Student: A lone histidine sits on a helix in the site on our target, an archaeal transposase putative helix-turn-helix domain-containing protein.

The target sequence: MKSGCIMHKSYKYRLYPNKEQRVALEATLDTCRHLYNNALASRKLQAELYQLPIEKQWITVKKQSKALPVQKKTNEYLPLVHSQVLQDVLRRVNKSFDNFFRHLKSHEKPGFPRFKSYNRYNSFTYLQTGFKIVGKKLELSKIGKVNIKLHRSLKGKIKTCTIKRDIDA

The starting 82-residue minibinder: MSKEERYKKLIKELEELVEELFREGEKVKTPEGIKNLLIRYQKRFQELFDKYGFYLTVEDFEKAYDALMEVLREFKKRMAAQ

In silico complex, binder last:
Amino acid sequence: MKSGCIMHKSYKYRLYPNKEQRVALEATLDTCRHLYNNALASRKLQAELYQLPIEKQWITVKKQSKALPVQKKTNEYLPLVHSQVLQDVLRRVNKSFDNFFRHLKSHEKPGFPRFKSYNRYNSFTYLQTGFKIVGKKLELSKIGKVNIKLHRSLKGKIKTCTIKRDIDA
Amino acid sequence: MSKEERYKKLIKELEELVEELFREGEKVKTPEGIKNLLIRYQKRFQELFDKYGFYLTVEDFEKAYDALMEVLREFKKRMAAQ
């Protein structure tokens, strides 16, 4: 598995994880994908109920974010992922629905947001915390210190870190 | 529990909830009552997807979801007719 990290200010570096880190990275992607699909399903169910003028019950990103701590208590995989990574998943779901409803109000025929298969969910993001560059390593919460190749010095404050899986097939 | 066992359990429990929904819907005489019923059952349907769907293949997840949507559309038609 090839993995990369995108830092804001367009810094892009290749990661060189060991075997255990590759397993953790894949597990993180898998957990994020399943959370995305589950959160999307929740939104789709409420959208169906909206056709029965139950619009006051629409699930929002705030409501789904507030539910995360409770979900972590009953799901053995969610606690293994940094909380801001999980928050970003919910933000991605919300963005998909904001786009869908914006198009719906303009009487366009938008495609309803689709569930993500393995090959359609290839990144996760540390929003503010959970990552740090120390020497030639990128330290990722819940993953470990992953070797990277720094071809240039980083300048300024790094605000976010996105890890991407490179799919060649 | 295997993905196949999870799918079968999800389908079985969804069917049980659907039967319950239709029975409860027959008891409700007002549009507001139907709305409250649907809100309550939406939560219960989502809890089943949280329990079993998190670990399914996307194909099985979609199959279960689509089946539920067809049933909910049928429920809405029946409630509109009463």
């Amino acid at each position: 598995m090839k993995s990369g990290c995108i830092m804001h200010k367009s810094y892009k570096y290749r990661l060189y994880p060991n075997k255990e880190q590759r397993v953790a990275l894949e597990a993180t992607l898998d957990t994020c994908r399943h959370l995305y699909n589950n959160a999307l399903a929740s939104r789709k169910l409420q959208a169906e109920l909206y056709q029965l003028p139950i619009e006051k019950q629409w699930i929002t990103v705030k409501k789904q974010s507030k539910a995360l701590p409770v979900q972590k208590k009953t799901n053995e995989y969610l606690p293994l992922v940094h909380s801001q990574v999980l928050q970003d998943v919910l933000r991605r779901v919300n963005k998909s629905f904001d786009n869908f409803f914006r198009h719906l109000k303009s009487h366009e025929k938008p495609g309803f947001p689709r569930f993500k298969s393995y090959n359609r969910y290839n990144s996760f993001t540390y929003l503010q915390t959970g990552f740090k560059i120390v020497g030639k390593k990128l330290e990722l919460s819940k993953i470990g210190k992953v070797n990277i190749k720094l071809h240039r010095s980083l300048k300024g404050k790094i605000k976010t870190c996105t890890i991407k899986r490179d799919i060649d097939a | 529990m295997s993905k196949e066992e999870r799918y079968k359990k999800l389908i079985k429990e969804l069917e049980e909830l659907v039967e319950e929904l239709f029975r409860e819907g027959e008891k409700v005489k007002t549009p507001e009552g139907i709305k409250n019923l649907l809100i309550r059952y939406q939560k219960r349907f989502q809890e089943l997807f949280d329990k079993y769907g998190f670990y399914l293949t996307v194909e099985d997840f979609e199959k279960a979801y689509d089946a539920l949507m067809e049933v909910l559309r049928e429920f809405k038609k029946r409630m509109a007719a009463q």

Tutor: Bear in mind that every structure and binding effect here is computed, not measured.

Student: In the binder's second helix, Leu38 rests on target Leu49, while Lys35 has no steady partner. Does Lys35His + Leu38Val outperform the parent sequence, our best design so far?

Tutor: No, predicted binding is on par, so the parent stays. Val38 still reaches target Leu49, apparently well enough, and His35 finds no lasting contact.

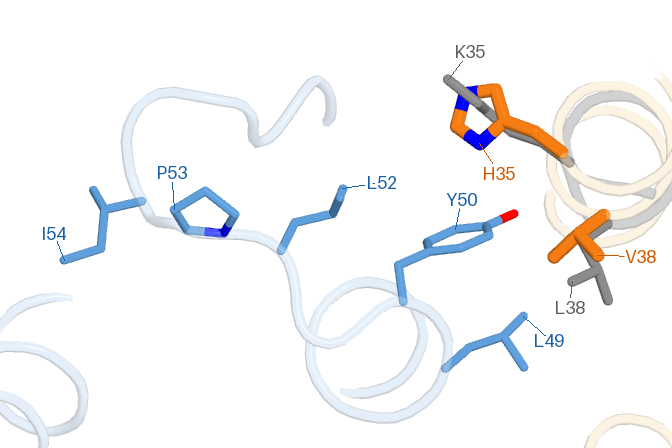
Lys35His + Leu38Val near target Leu49 and Leu52, with old side chains gray, new ones orange and target residues blue. Here and below, any dashes link polar atoms that lie close in one sampled model; the text goes by what most predictions agree on, which may be fewer bonds.

Student: Phe54, in a binder loop, lies against target Thr31, His34, Leu35, Asn75 and Leu78, and its backbone hydrogen-bonds to His34. What does Phe54Pro do to the complex?

Tutor: It is predicted to weaken it, and no reliable pose emerges. Proline probably sacrifices the ring's broad packing and constrains the backbone.

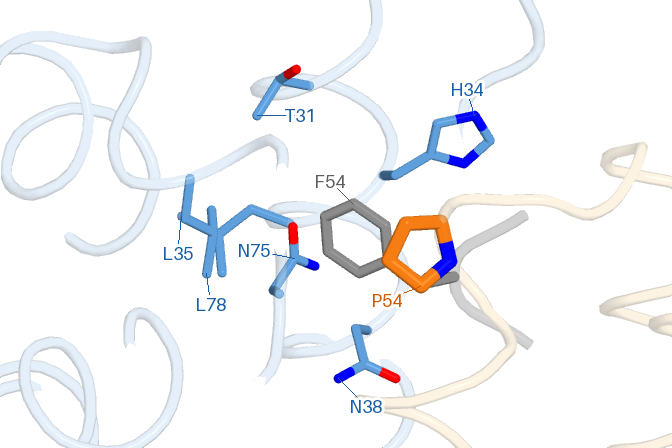
Phe54Pro beside target His34, Leu35 and Leu78.

Student: Binder Gln46, in helix two, touches target Ser42 and hydrogen-bonds to the backbone there and at Asn38. What is your verdict on Gln46Tyr?

Tutor: Unfavourable; predicted binding falls. The binder's placement becomes uncertain, perhaps because a rigid ring fits poorly so near the target helix.

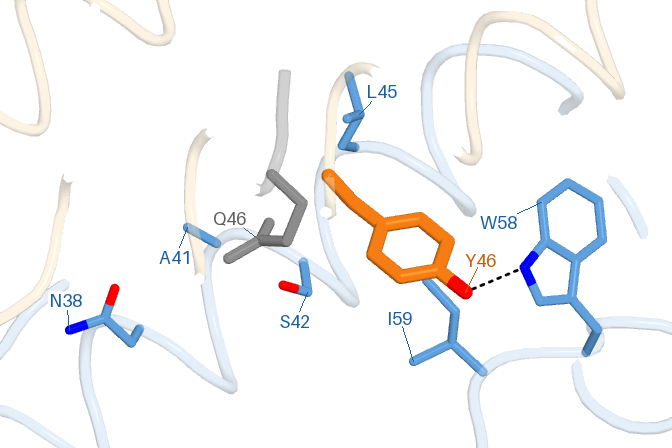
Gln46Tyr beside target Asn38 and Ser42.

Student: Next to Phe54 and its patch around target His34, binder Tyr55 leans on target Tyr77. Is Phe54Leu + Tyr55Ile a poorer binder?

Tutor: Yes, as modelled, with no dependable pose. Aliphatic chains may not replace two flat rings, though neither substitution can be singled out.

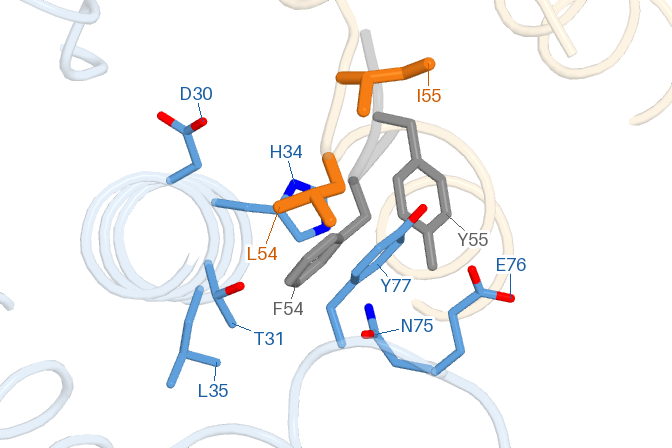
Phe54Leu + Tyr55Ile near target His34 and Tyr77.

Student: Arg73, in the binder's third helix, forms a salt bridge with target Glu48, while binder Gln46 bonds to the target backbone. Would Gln46Lys + Arg73Ala be a gain or a loss?

Tutor: A large predicted loss, leaving no convincing arrangement. Disturbing two polar anchors together may explain it.

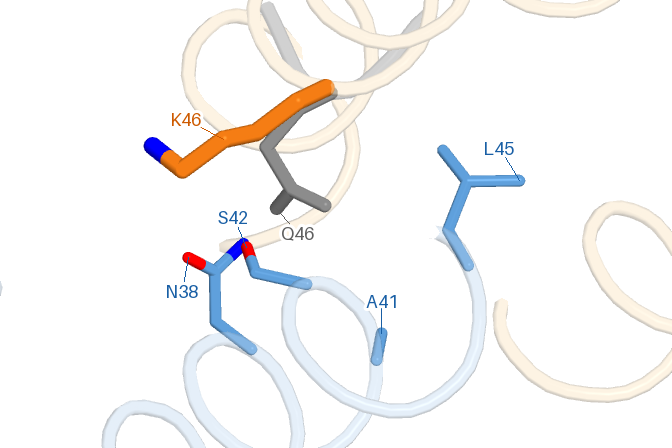
Gln46Lys near target Asn38 and Ser42.

Student: In helix two, binder Phe49 grazes target Asn38 and binder Asp50 hydrogen-bonds to it. Does Phe49Val + Asp50Leu beat the parent sequence?

Tutor: No, they are level in the predictions, so it is not kept. Val49 still grazes target Asn38; Leu50 contacts target Asn38 and Gln71, and its backbone bonds to Asn75. Hydrogen bonds gained at binder Tyr55 may offset those lost at Gln46 and Phe54.

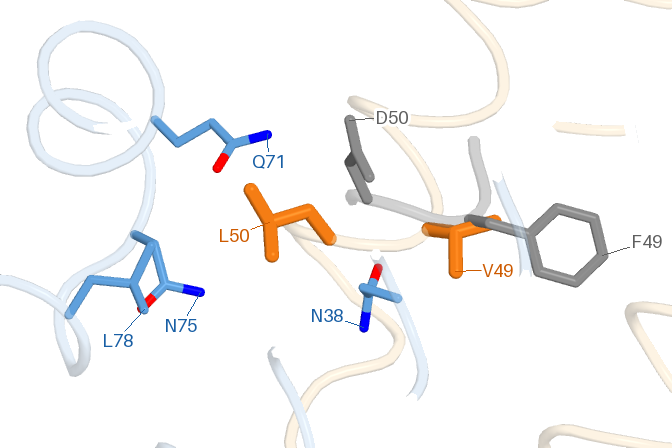
Phe49Val + Asp50Leu near target Asn38, Gln71 and Asn75.

Student: Phe49Lys + Phe54Pro alters that light touch on target Asn38 and the ring against target His34. How does the complex fare?

Tutor: It is predicted to be far weaker, with no trustworthy pose. Proline already hurts alone, and lysine may add an awkwardly placed charge.

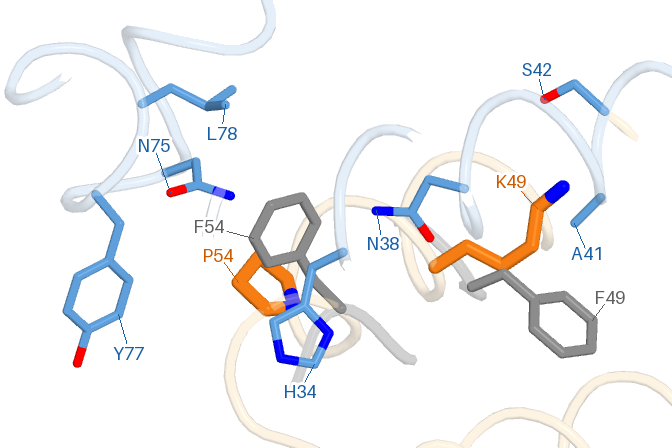
Phe49Lys + Phe54Pro near target His34 and Asn38.

Student: Binder Phe61, in helix three, sits against target Ala41 and Phe115, and Arg73 pairs with target Glu48. How do you judge Phe61Tyr + Arg73Ser?

Tutor: Neutral; computed binding is flat and the parent stays. The salt bridge goes, but new hydrogen bonds from Tyr61 to target Asn38 and from binder Tyr65 to target Glu48 may compensate.

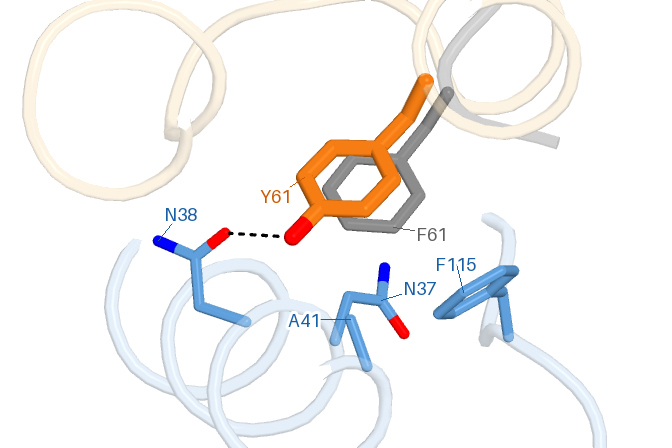
Phe61Tyr beside target Asn38, Ala41 and Phe115.

Student: Phe54Tyr adds a hydroxyl to the ring by target His34. Is this mutant a poorer binder?

Tutor: No, it is predicted to be equivalent, and is not adopted. Tyr54 keeps target His34, Leu35 and Leu78, trading Thr31 and Asn75 for Asn38. The ring probably preserves enough packing.

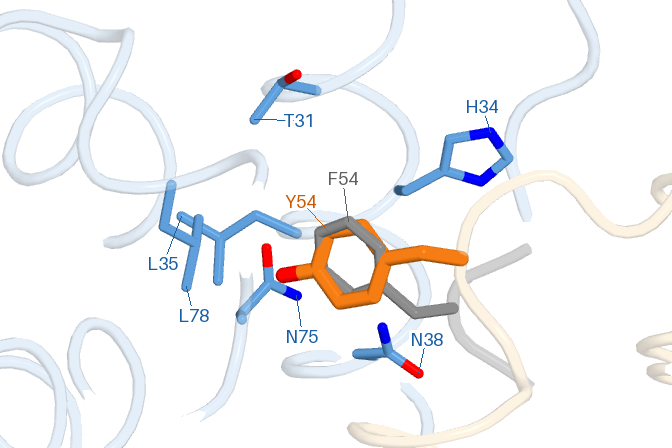
Phe54Tyr among target His34, Leu35, Asn38 and Leu78.

Student: Binder Val58, in helix three, touches Ser117 in a target loop. Is Val58Leu a gain or a loss?

Tutor: A predicted gain, and it becomes the parent sequence. Leu58 touches the same serine, so the contacts offer no clear explanation; the longer chain may fit more snugly.

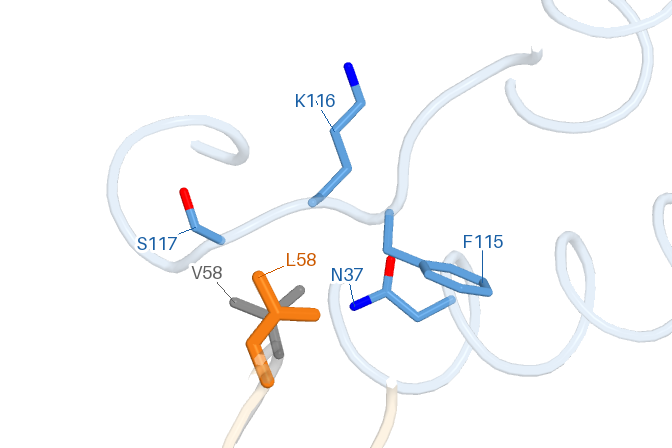
Val58Leu near target Phe115 and Ser117.

Student: Binder Lys35 still lacks a partner, and Gln46 now touches and hydrogen-bonds to target Ser42. Does Lys35Val + Gln46Asn outperform this parent?

Tutor: It is predicted to, and both substitutions carry forward. Asn46 holds the same serine, Val35 has no steady contact, and binder Phe54 loses its backbone bond to target His34. None of that accounts for the improvement.

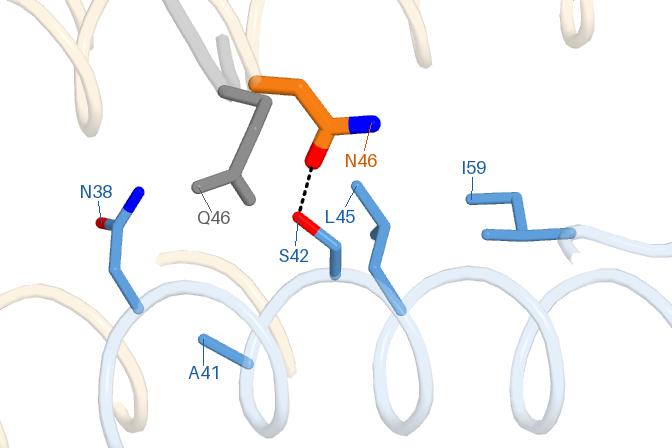
Gln46Asn beside target Asn38 and Ser42.

Student: Binder Phe61 and Tyr65 share target Ala41 and Phe115; the first also meets target Asn37 and Asn38, the second Lys44. What does Phe61Tyr + Tyr65Trp do to the complex?

Tutor: It weakens it, by prediction. Tyr61 bonds to target Asn38 and Trp65 adds target Leu45, but binder Tyr55 loses target Thr31 and His34. The larger rings may shift the binder.

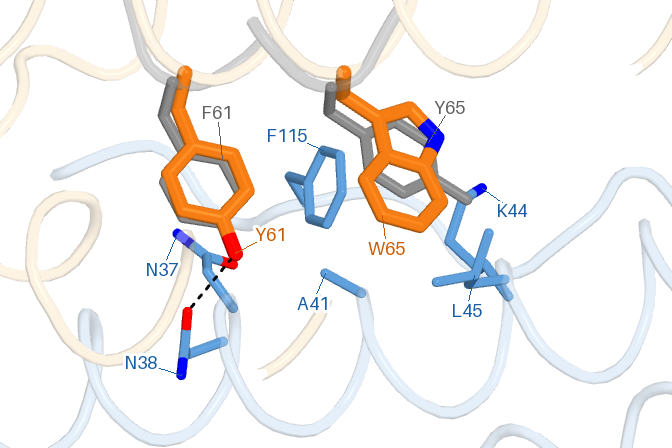
Phe61Tyr + Tyr65Trp near target Ala41, Leu45 and Phe115.

Student: Binder Asp50 hydrogen-bonds to target Asn38 and Gln71, while Tyr55 bonds to target Thr31 and touches His34 and Tyr77. Your verdict on Asp50Leu + Tyr55Met?

Tutor: Favourable; expected binding rises, making this the parent sequence. Leu50 rests on target Gln71, with backbone bonds to Asn38 and Asn75. Met55 lies along target Asp30, His34 and Tyr77, with a backbone bond to His34. Nonpolar chains may settle better here while the backbone satisfies polar partners, but the credit belongs to the pair.

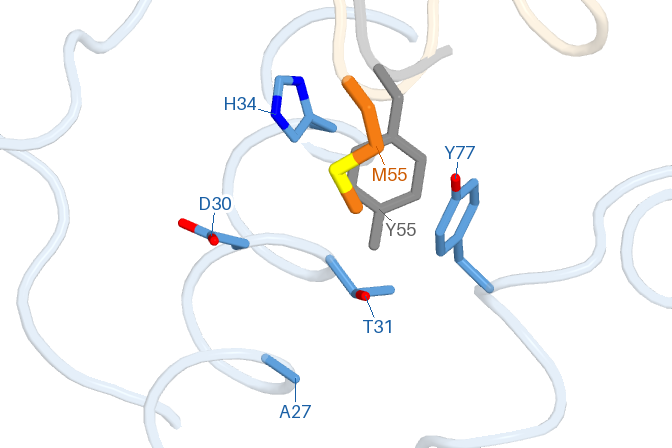
Tyr55Met beside target Asp30, His34 and Tyr77.

Student: Binder Phe45, in helix two, brushes target Leu45, and Phe54 now contacts target His34, Leu35, Asn38, Asn75, Tyr77 and Leu78. Is Phe45Tyr + Phe54Tyr a poorer binder?

Tutor: Yes, far poorer in the predictions. Tyr45 has no steady contact, Tyr54 leaves both target leucines, and binder Met55 loses packing on target Asp30 and His34. Since Phe54Tyr alone is neutral in the starting design, Tyr45 or the changed surroundings may be responsible.

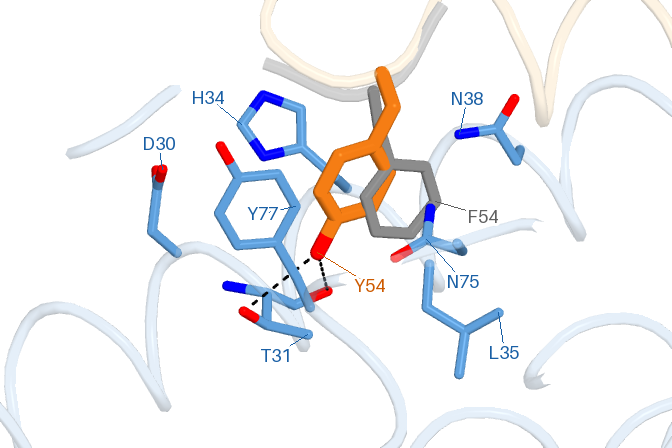
Phe54Tyr near target His34, Leu35 and Tyr77.

Student: Would Phe61Asn, removing the ring against target Asn37, Asn38, Ala41 and Phe115, be a gain or a loss?

Tutor: A computed loss. Asn61 only skims target His34, and contacts along the binder's second helix rearrange. A small amide probably cannot cover the ring's surface.

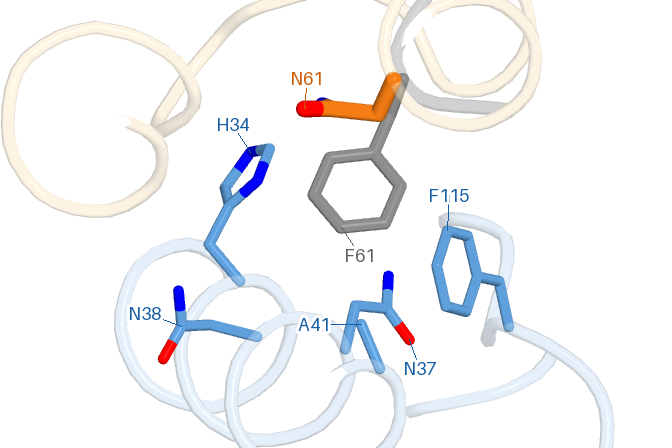
Phe61Asn near target His34, Ala41 and Phe115.

Student: Leu58Thr + Phe61Asn replaces that same ring and the leucine on target Ser117. Does it outperform the parent sequence?

Tutor: No, it is predicted to underperform. Thr58 touches target Phe115 and Ser117 and hydrogen-bonds to Arg33 and the Lys116 backbone, but Asn61 hardly reaches the target. The new bonds apparently cannot repay the missing ring.

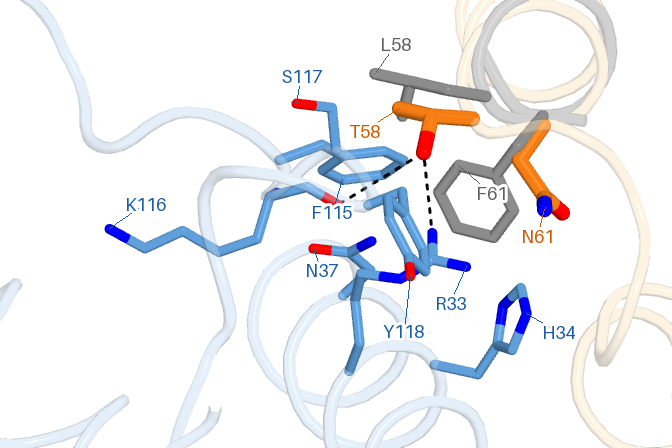
Leu58Thr + Phe61Asn near target Arg33, Phe115 and Lys116.

Student: Binder Asn46 bonds to target Ser42, and Phe54 covers the patch around target Leu35. What does Asn46Gln + Phe54Leu do to the complex?

Tutor: It greatly weakens the modelled complex. Binder Gln46 scarcely meets the serine, and Leu54 keeps target His34, Tyr77 and Leu78 but loses Leu35, Asn38 and Asn75. Both losses may contribute.

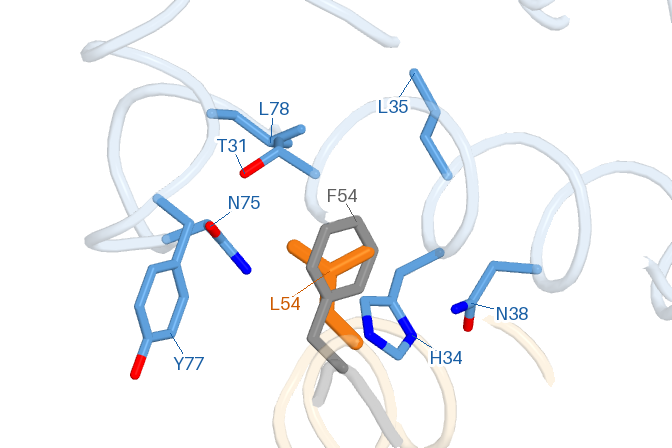
Phe54Leu among target His34, Tyr77 and Leu78.

Student: And your verdict on Leu38Gly + Phe54Tyr, changing the leucine on target Leu49 and that same loop ring?

Tutor: Unfavourable; predicted binding drops. Gly38 merely brushes target Leu45 and Leu49, and Tyr54 contacts only target His34 and Tyr77. Reduced nonpolar packing is a plausible cause, and glycine may also loosen the helix.

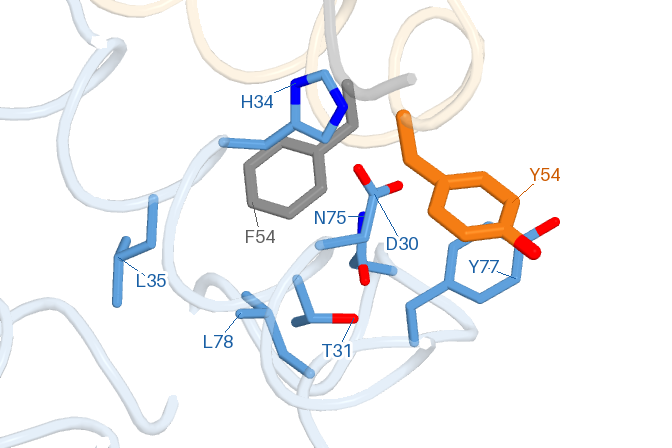
Phe54Tyr beside target His34, Tyr77 and Leu78.

Student: Which design comes out best overall?

Tutor: The one carrying Lys35Val + Gln46Asn + Asp50Leu + Tyr55Met + Val58Leu. It is predicted to bind far better than the start, with a confidently modelled interface.

Its sequence: MSKEERYKKLIKELEELVEELFREGEKVKTPEGIVNLLIRYQKRFNELFLKYGFMLTLEDFEKAYDALMEVLREFKKRMAAQ

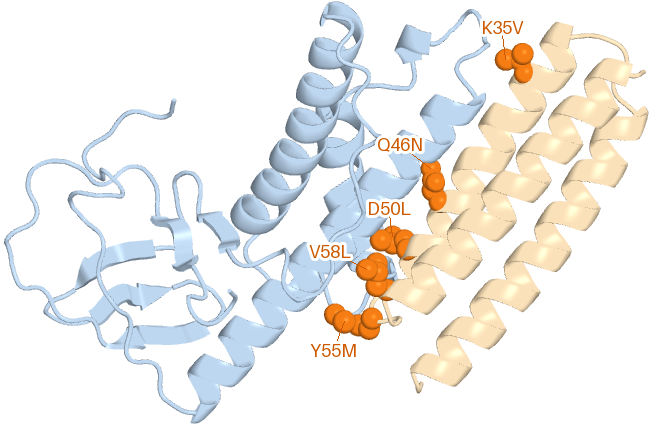
The whole final complex, with the target pale blue, the binder pale orange and side chains differing from the start as orange spheres.

Student: So what does this target want from a binder?

Tutor: The predictions favor two phenylalanines: binder Phe54 against target His34, Leu35 and Leu78, and binder Phe61, alongside Tyr65, against target Ala41 and Phe115. Leucine suits binder position 58, by target Ser117. With support only from paired substitutions, they also favor nonpolar Leu50 and Met55, and a small amide at 46 bonding to target Ser42, together with Val35. Binder Leu38 covers target Leu49, while Arg73 and Lys76 pair with target Glu48, though Arg73 appears replaceable.

They discourage proline at binder position 54, tyrosine at 46 and asparagine at 61. Leu54, Lys46, Gly38, Tyr45 and Trp65 appear only in losing pairs, and tyrosine at 54 is at best neutral. Above all, avoid trading a well-seated ring for extra hydrogen bonds.